Researcher: The target is a phage major tail protein from Flavobacteriaceae, with this sequence: MSKQHNFLGIVAVYFGDPGDGVMGDTLTEFNDIEVGSTTLEGASANEENIPTESNDTYITVDGTVDPTNMVVRLFGVTPEQRVQLMGGKVGTVDDGEDEGNYMAPAGKPSIYQSFKAVGKTVDGKRGVLKIPYGKISARDQGTLTKNGLPAVEVRITANTPESAAGDEGSPYILGFEDVV

The starting binder is: SIEEKIRRYEEFLEKIERAIAEAERKIRELEERGGSEEDEEKIEDYEDYLEFLYVMRDISQRQIERYRRMQ

Predicted structure:
């Protein structure tokens, strides 16, 4: 069977709760994915914050006024993962026949996640994109899907992270990382 | 300063360009070796790796241009 190439060479994505103005430290891998489109634009010049950290392995991209979007389709998403991305809950014994089912929220919650996308690993290294504070807009989208289940379409919009102390971080970060 | 940011992006771009050149060289070596199924799979792995590096290169070049316009 031939391998399916993912757009931009992205082979896996990760989501997790944000850190304090930085990437979260506990991320969940999604490796059954299809990357749709992305808008990773260089920012327009403005007066905005200059990142204070640099790293020879990574470069922070100034969070500027133009939001950066990534759209991915996730397959095989569990009810718990739907709660992570769309809110709501997983049914309990008190919900009777809906125990274990995803139960959508009544409203539209504001959801933020740290997001990481990684390229193919070669010689123990891979390219990486990080969005420490991504606004998540996710929905079930019923089109032709693997395994007969609808894909969860996720739009990630980079936002400028801010720590409790008021320090601003970078909206997105590009680099390489080692794979142990 | 803006000059320092340009320098840091230029250094990062050099790392990207070296990684691209190395991967392209490896692909050529595998292609010249004559196509076992394993070699073809490695070539595809390098091509996927390269696609993301090309994105990083494009973004880095755009950021350098942006900072230069801010001077």
């Amino acid at each position: 069977m031939s391998k399916q190439h993912n757009f931009l060479g992205i082979v896996a994505v990760y989501f997790g709760d944000p850190g304090d103005g930085v990437m979260g430290d506990t991320l969940t891998e999604f490796n059954d994915i299809e990357v749709g489109s992305t808008t990773l634009e260089g920012a327009s010049a403005n007066e905005e914050n200059i990142p204070t950290e640099s790293n020879d392995t990574y470069i922070t991209v100034d969070g500027t006024v133009d939001p950066t979007n990534m759209v991915v389709r996730l397959f095989g998403v569990t009810p718990e993962q739907r709660v992570q991305l769309m809110g709501g809950k997983v049914g309990t014994v008190d919900d009777g026949e809906d125990e274990g089912n995803y139960m959508a929220p009544a409203g539209k919650p504001s959801i933020y996640q740290s997001f990481k996308a990684v390229g193919k690993t070669v010689d123990g290294k891979r390219g990486v994109l990080k969005i420490p504070y991504g606004k998540i807009s996710a929905r079930d989208q019923g089109t032709l899907t693997k395994n007969g289940l609808p894909a969860v379409e996720v739009r990630i919009t980079a936002n400028t992270p801010e720590s409790a102390a008021g320090d601003e971080g970078s909206p997105y970060i590009l680099g390489f990382e080692d794979v142990v | 300063s803006i000059e320092e940011k340009i320098r840091r992006y230029e250094e990062f771009l050099e790392k990207i360009e070296r990684a691209i050149a190395e991967a392209e060289r490896k692909i050529r070596e595998l292609e010249e070796r004559g196509g076992s199924e394993e070699d073809e799979e490695k070539i595809e792995d390098y091509e996927d790796y390269l696609e993301f590096l090309y994105v990083m290169r494009d973004i880095s070049q755009r950021q350098i241009e942006r900072y230069r316009r801010m001077q």

Modeller: Nothing here comes from an assay; all structures and effects on binding are predicted by a model.

Researcher: Is the binder's F52W variant better, worse or a tie against the starting baseline?

Modeller: Worse, by prediction. Binder F52 rests against target I10, V118, G127, V128 and L129. Tryptophan keeps these and also reaches target F7, G119 and L174, but the binder moves: its F12 and A19 leave target F176, and its K5 loses a salt bridge to target D62. The larger ring may fit only at the expense of the first helix's contacts.

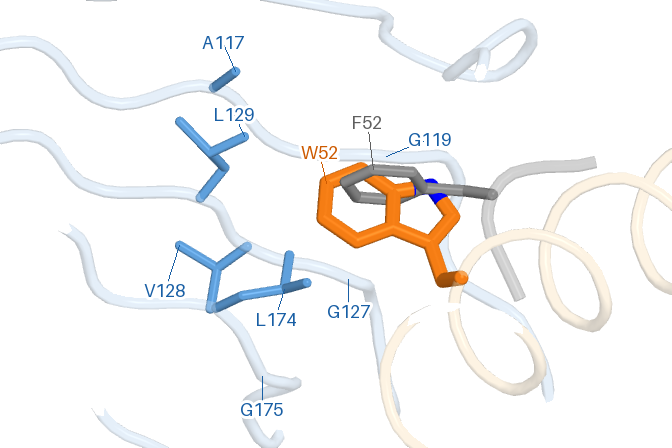
F52W near target G127, V128 and L129, with the old side chain gray, the new one orange and target residues blue. Each close-up shows one of several predicted models, with close polar atoms joined by dashes; only those that persist from model to model count as bonds in the text.

Researcher: After F52M/M56R/R66Y, does the binder attach better?

Modeller: No, it is predicted to attach far less well. In the baseline, binder F52 and M56 cover largely nonpolar target strands, with M56 on target L174, G175 and F176, while binder R66 pairs with target D62. The variant cannot be placed reliably, so its contacts are unknown. Burying arginine's charge is plausibly costly, though no single edit can be blamed.

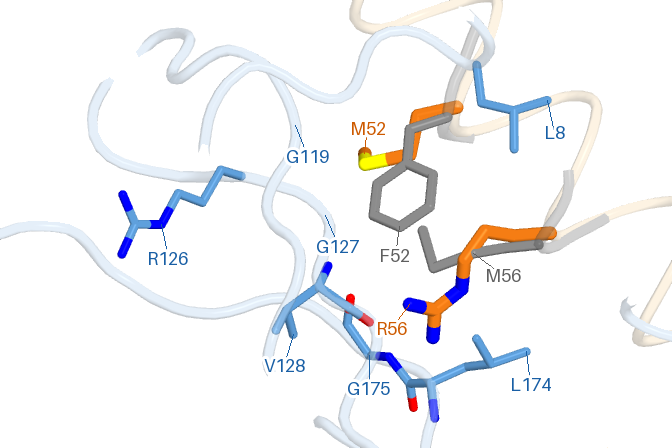
F52M and M56R laid onto the baseline pose, near target G127, V128, L174 and G175.

Researcher: Would I regret ordering E44P/D45E/F52T?

Modeller: Probably; predicted binding gets far worse, and no dependable arrangement emerges. Binder E44 has no stable partner to lose, but proline may disrupt the second helix. D45E lengthens a side chain paired with target K120, and F52T trades a broad ring for a small polar group. Any of these could contribute.

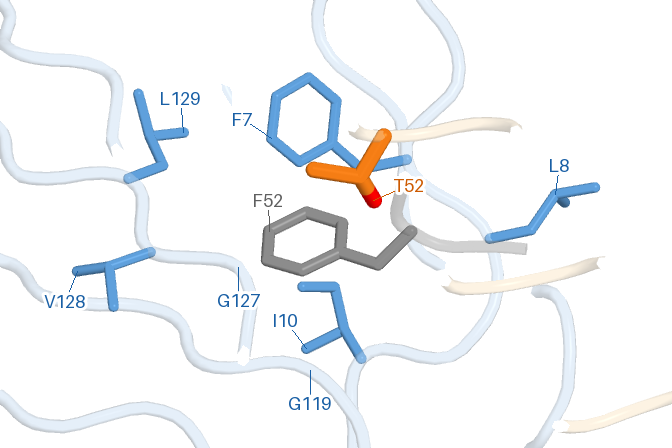
F52T near target I10, G127, V128 and L129.

Researcher: Gain, loss or no change from E41A?

Modeller: Essentially no change in the prediction. Neither glutamate nor alanine at this spot on the binder's second helix keeps hold of the target, which probably explains the indifference. The starting design remains the baseline.

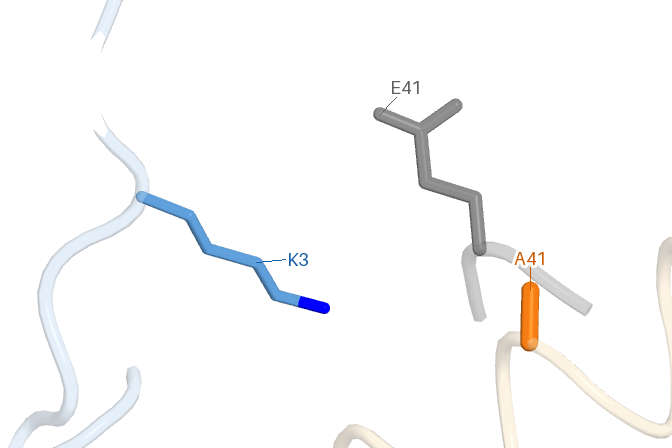
E41A with target K3.

Researcher: Is R66Q an upgrade over the baseline?

Modeller: Yes, a predicted upgrade, and it becomes the baseline. Binder R66, late in the second helix, gives up its salt bridge to target D62, and glutamine finds no lasting partner. Elsewhere, binder F52 gains target A117. Releasing the bridge may let the helix settle more favorably, but the local contacts alone do not explain the gain.

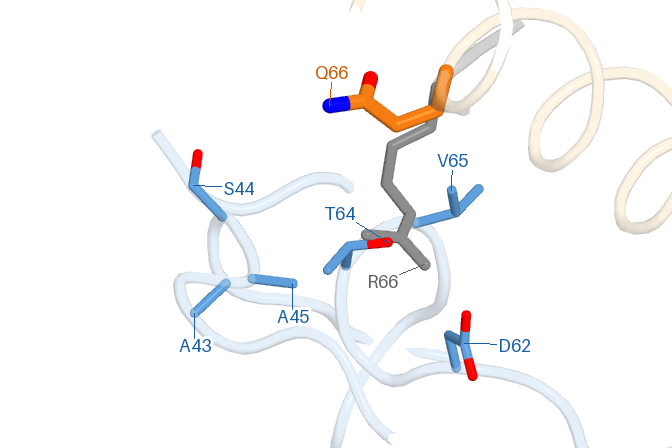
R66Q near target S44, D62, T64 and V65.

Researcher: How would you tag K42R/D48I/I59M: better, worse or tie?

Modeller: A computed tie. Binder R42 gains a salt bridge to target D123, I48 adds target G9 to the existing K120 contact, and M59 adds target Y172 to L40 and L174. The extra contacts bring no net benefit, so the baseline keeps only R66Q.

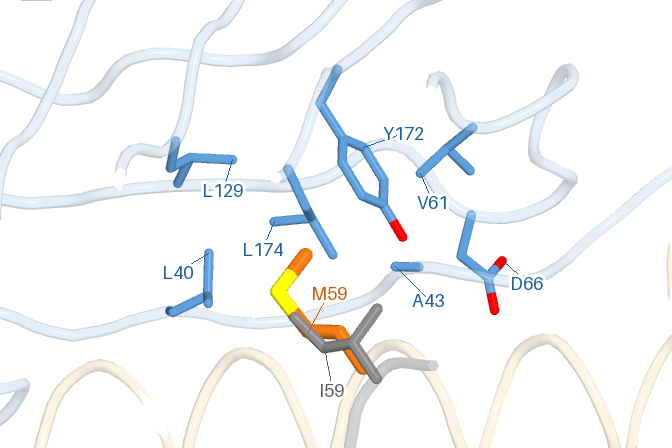
I59M near target L40, Y172 and L174.

Researcher: Does V55L make the binder attach better?

Modeller: No, it is expected to attach less well and is not kept. Binder V55, midway along the second helix, touches target loop residue F7, whereas leucine meets L8. Binder F52 gains a backbone hydrogen bond with target L8 and contact with L129, so the contacts offer no clear reason for the loss.

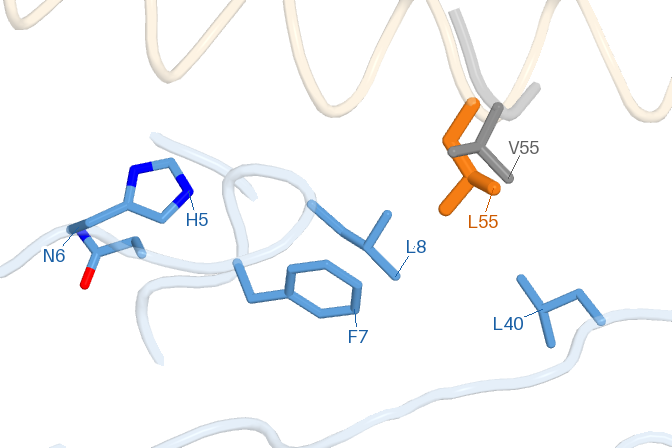
V55L near target F7, L8 and L40.

Researcher: Is Q63M something I'd regret ordering?

Modeller: Not really; modelled binding is about unchanged, and the baseline stays. Binder Q63 lies against target V65, while methionine lies against target S44 and A45. The more hydrophobic side chain seems to swap one patch for another of similar value.

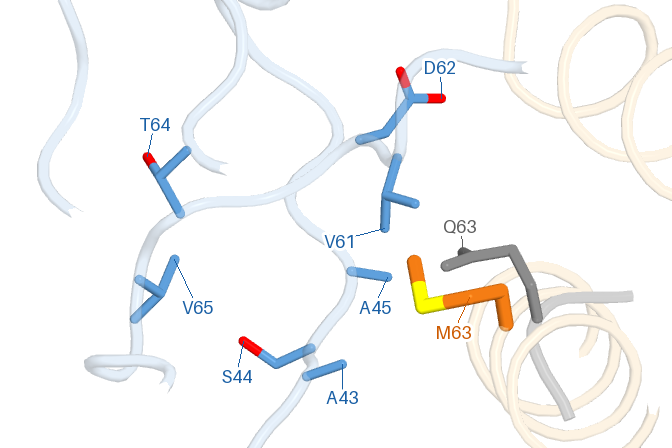
Q63M near target S44, A45 and V65.

Researcher: Does Y46K bring a gain, a loss or no change?

Modeller: A large predicted loss. Binder Y46 leans on target V122 and hydrogen-bonds to D123 in the same loop. With lysine, the binder's position becomes uncertain. A positive charge might look suited to that aspartate, but it apparently cannot replace tyrosine's combination of a flat ring and a hydroxyl.

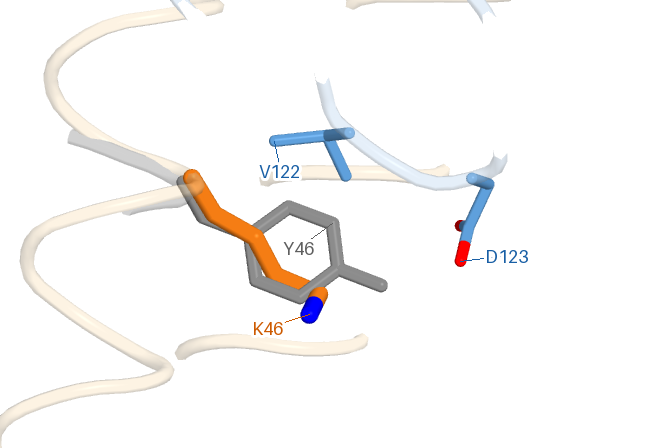
Y46K laid onto the baseline pose, beside target V122 and D123.

Researcher: Would K42R/S60T/Q63T be an upgrade?

Modeller: No, the prediction is a sideways move. The binder shifts, and its R42 forms a new salt bridge with target D123. Binder T60 just grazes target L174, where serine has no steady contact, and T63 loses glutamine's contact with target V65. These effects may cancel or may each be small. None of the edits is carried forward.

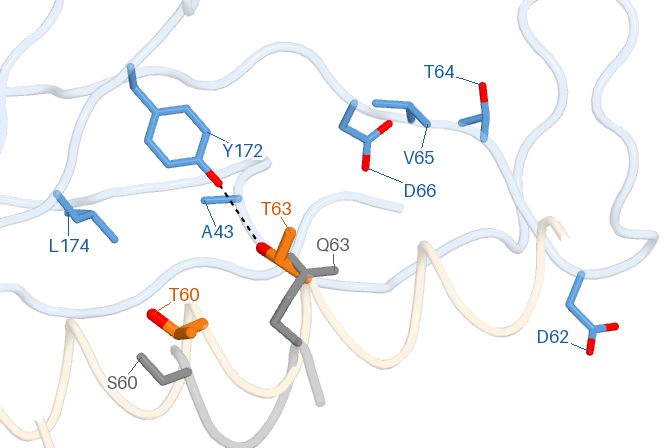
Q63T and S60T near target V65, Y172 and L174.

Researcher: Better, worse or tie for F52Y?

Modeller: Far worse, as modelled. The baseline's F52 nestles among target F7, G9, I10, A117, V118, G119, G127 and V128, and the tyrosine variant has no trustworthy placement. Only a hydroxyl is added, which suggests that this nonpolar pocket lacks either the room or a hydrogen-bond partner for it.

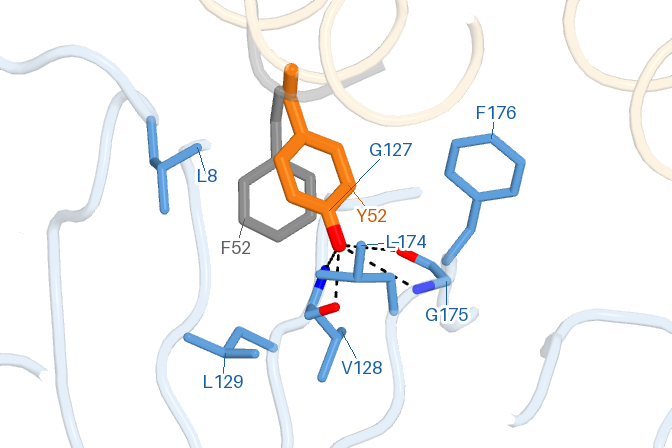
F52Y near target G127, V128, L129 and L174.

Researcher: With E51V/L53M/Q63I, does the binder attach better than before?

Modeller: No, its predicted attachment is weaker. Binder V51 spreads over target F7, L8 and G9, where glutamate meets only L8. Binder M53 keeps leucine's contact with target F176, and I63 leaves target V65 to brush Y172. As the binder moves, its F52 loses target A117 and its M56 loses target L174. Those central losses may outweigh the added loop contacts, though the responsible edit is unclear.

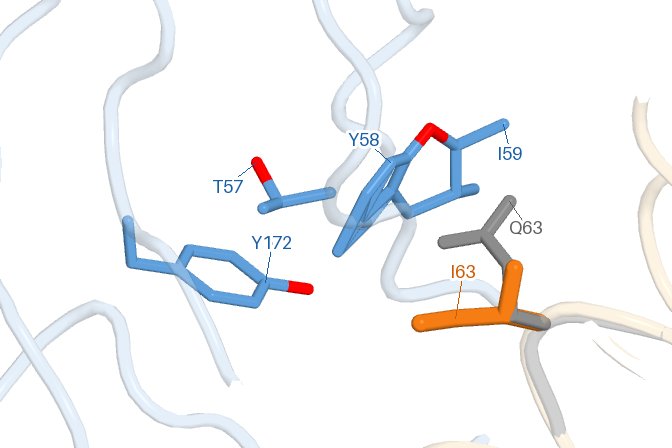
Q63I near target I59 and Y172, with the old binder laid onto the new pose.

Researcher: Binding-wise, would I regret K42R/D48I/V55L?

Modeller: No, it improves predicted binding, and these edits join R66Q in the baseline. Binder R42, like the lysine it replaces, has no stable partner here. Binder I48 keeps target K120 and adds G9, while L55 trades target F7 for L8 and V65. The binder also resettles, its Y9 hydrogen-bonding to target Y172, its Y49 reaching target K120 and its M56 reaching target G127.

V55L alone does worse, and K42R/D48I only ties when accompanied by I59M, so the benefit seems to depend on the combination. Perhaps the nonpolar side chains at 48 and 55, two helical turns apart, settle together against the target loop carrying L8 and G9.

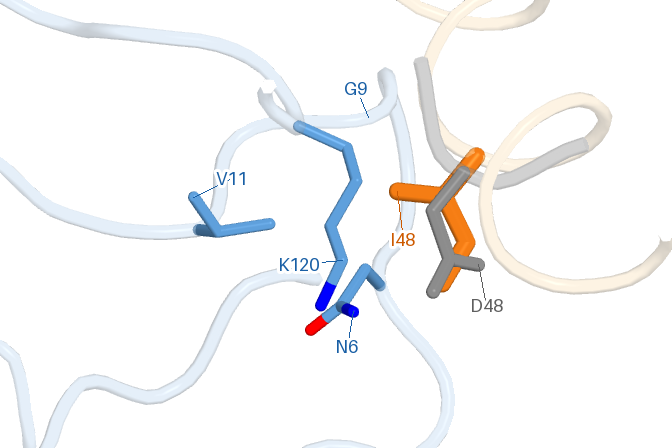
D48I near target G9, V11 and K120, with the old binder laid onto the new pose.

Researcher: Gain, loss or no change from E24Q/I59M/R62Q?

Modeller: No real change is predicted, so the baseline holds. Binder position 24, in the first helix, has no steady contact either way. In a shifted pose, binder M59 retains target Y172 and L174 but loses P67, and Q62 skims target L40 in place of arginine's contact with T64. This end of the interface appears fairly tolerant.

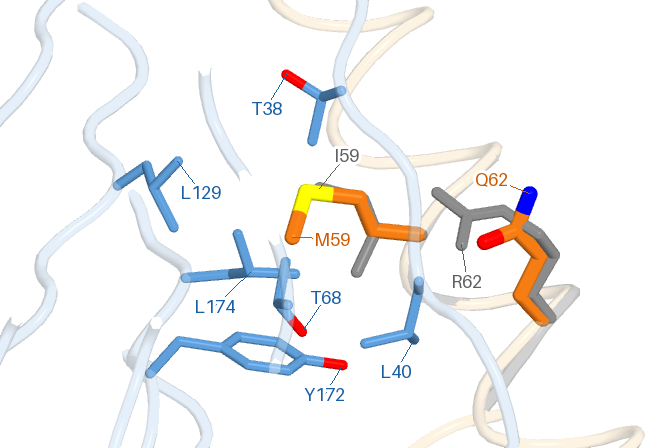
I59M and R62Q near target L40, Y172 and L174, with the old binder laid onto the new pose.

Researcher: Is F12V/Y49L/E51D an upgrade over the baseline?

Modeller: No, it is a large predicted downgrade. Binder F12 covers target L174, G175 and F176, whereas valine scarcely reaches L174. Y49L keeps target V122 but gives up K120, and binder position 51 only grazes target F7, L8 and G9 with either acid. Binder Y9 also loses its hydrogen bond to target Y172, and F52 loses target A117. Removing the aromatic rings is the likeliest cause, although their effects cannot be separated.

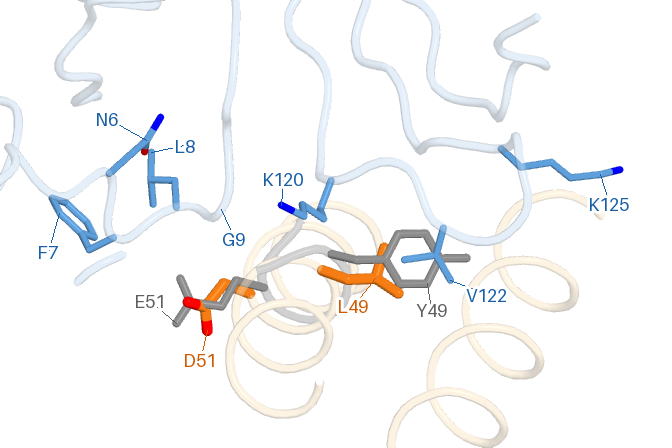
Y49L and E51D near target L8, G9, K120 and V122.

Researcher: Which tag fits E4A/I48K/Q63E: better, worse or tie?

Modeller: Worse, according to the prediction. Binder position 4 has no lasting contact before or after, and E63 preserves glutamine's hydrogen bond to target Y172. I48K loses target G9 and puts a positive side chain against target K120. That makes it the natural suspect, but the other edits alter charge too.

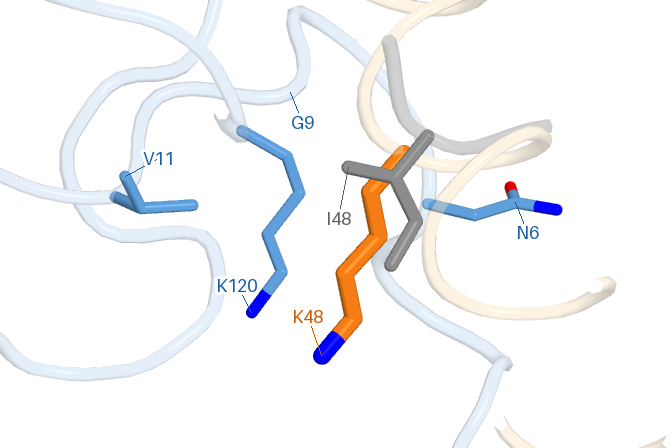
I48K near target G9 and K120.

Researcher: After F52M/I59M/R62Q, does the binder attach better?

Modeller: No, it is computed to attach less well. Binder M52 stays in the pocket, gaining target L129 and a backbone hydrogen bond with L8, but loses A117 and V118. Binder M59 and Q62 both meet target L40, leaving P67 and T64 respectively. With the pose displaced, binder Y9 loses its bond to target Y172 and M56 loses target L174. Since I59M/R62Q ties alongside E24Q, F52M is the probable cause: a flexible chain may fill this pocket less well than a flat ring.

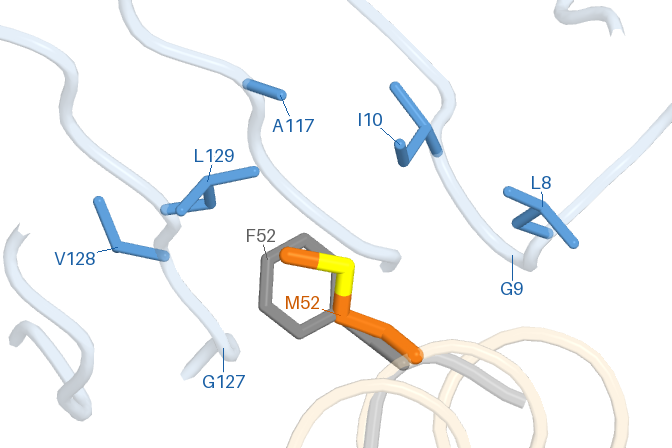
F52M near target L8, I10, A117 and L129, with the old binder laid onto the new pose.

Researcher: Which design comes out best overall?

Modeller: The one carrying K42R/D48I/V55L/R66Q. It is predicted to bind far better than the start, with a confidently modelled interface. Its sequence is: SIEEKIRRYEEFLEKIERAIAEAERKIRELEERGGSEEDEERIEDYEIYLEFLYLMRDISQRQIEQYRRMQ

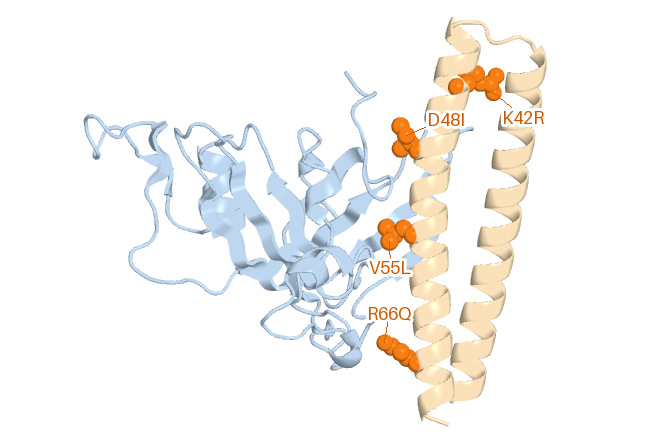
The final complex, with the target pale blue, the binder pale orange and the side chains changed by K42R/D48I/V55L/R66Q as orange spheres.

Researcher: What does this target want from a binder?

Modeller: The predictions favor phenylalanine at binder position 52, in the pocket formed by target G9, I10, A117 to G119, G127 and V128. Beside it, the target strand from L174 to F176 takes a nonpolar covering from binder F12, I16, A19, L53, M56 and I59, with methionine apparently tolerated at 59.

Around that core, they favor tyrosines at binder 46 and 49 against the target's K120 to D123 loop, where binder D45 supplies a salt bridge. Binder I48 and L55 are favored together, in the company of R42, near target G9 and L8. Binder Y9 and Q63 hydrogen-bond to target Y172, though 63 seems more forgiving, and glutamine is preferred to arginine at binder 66.

They argue against tryptophan or tyrosine at binder 52 and lysine at 46. With less certainty, because the edits come in groups, they also disfavor methionine or threonine at 52, smaller side chains at 12 and 49, positive charge at 48 or 56, and proline within the second helix. An extra contact or salt bridge at the rim does not by itself improve predicted binding, so keeping the aromatic core seated comes first.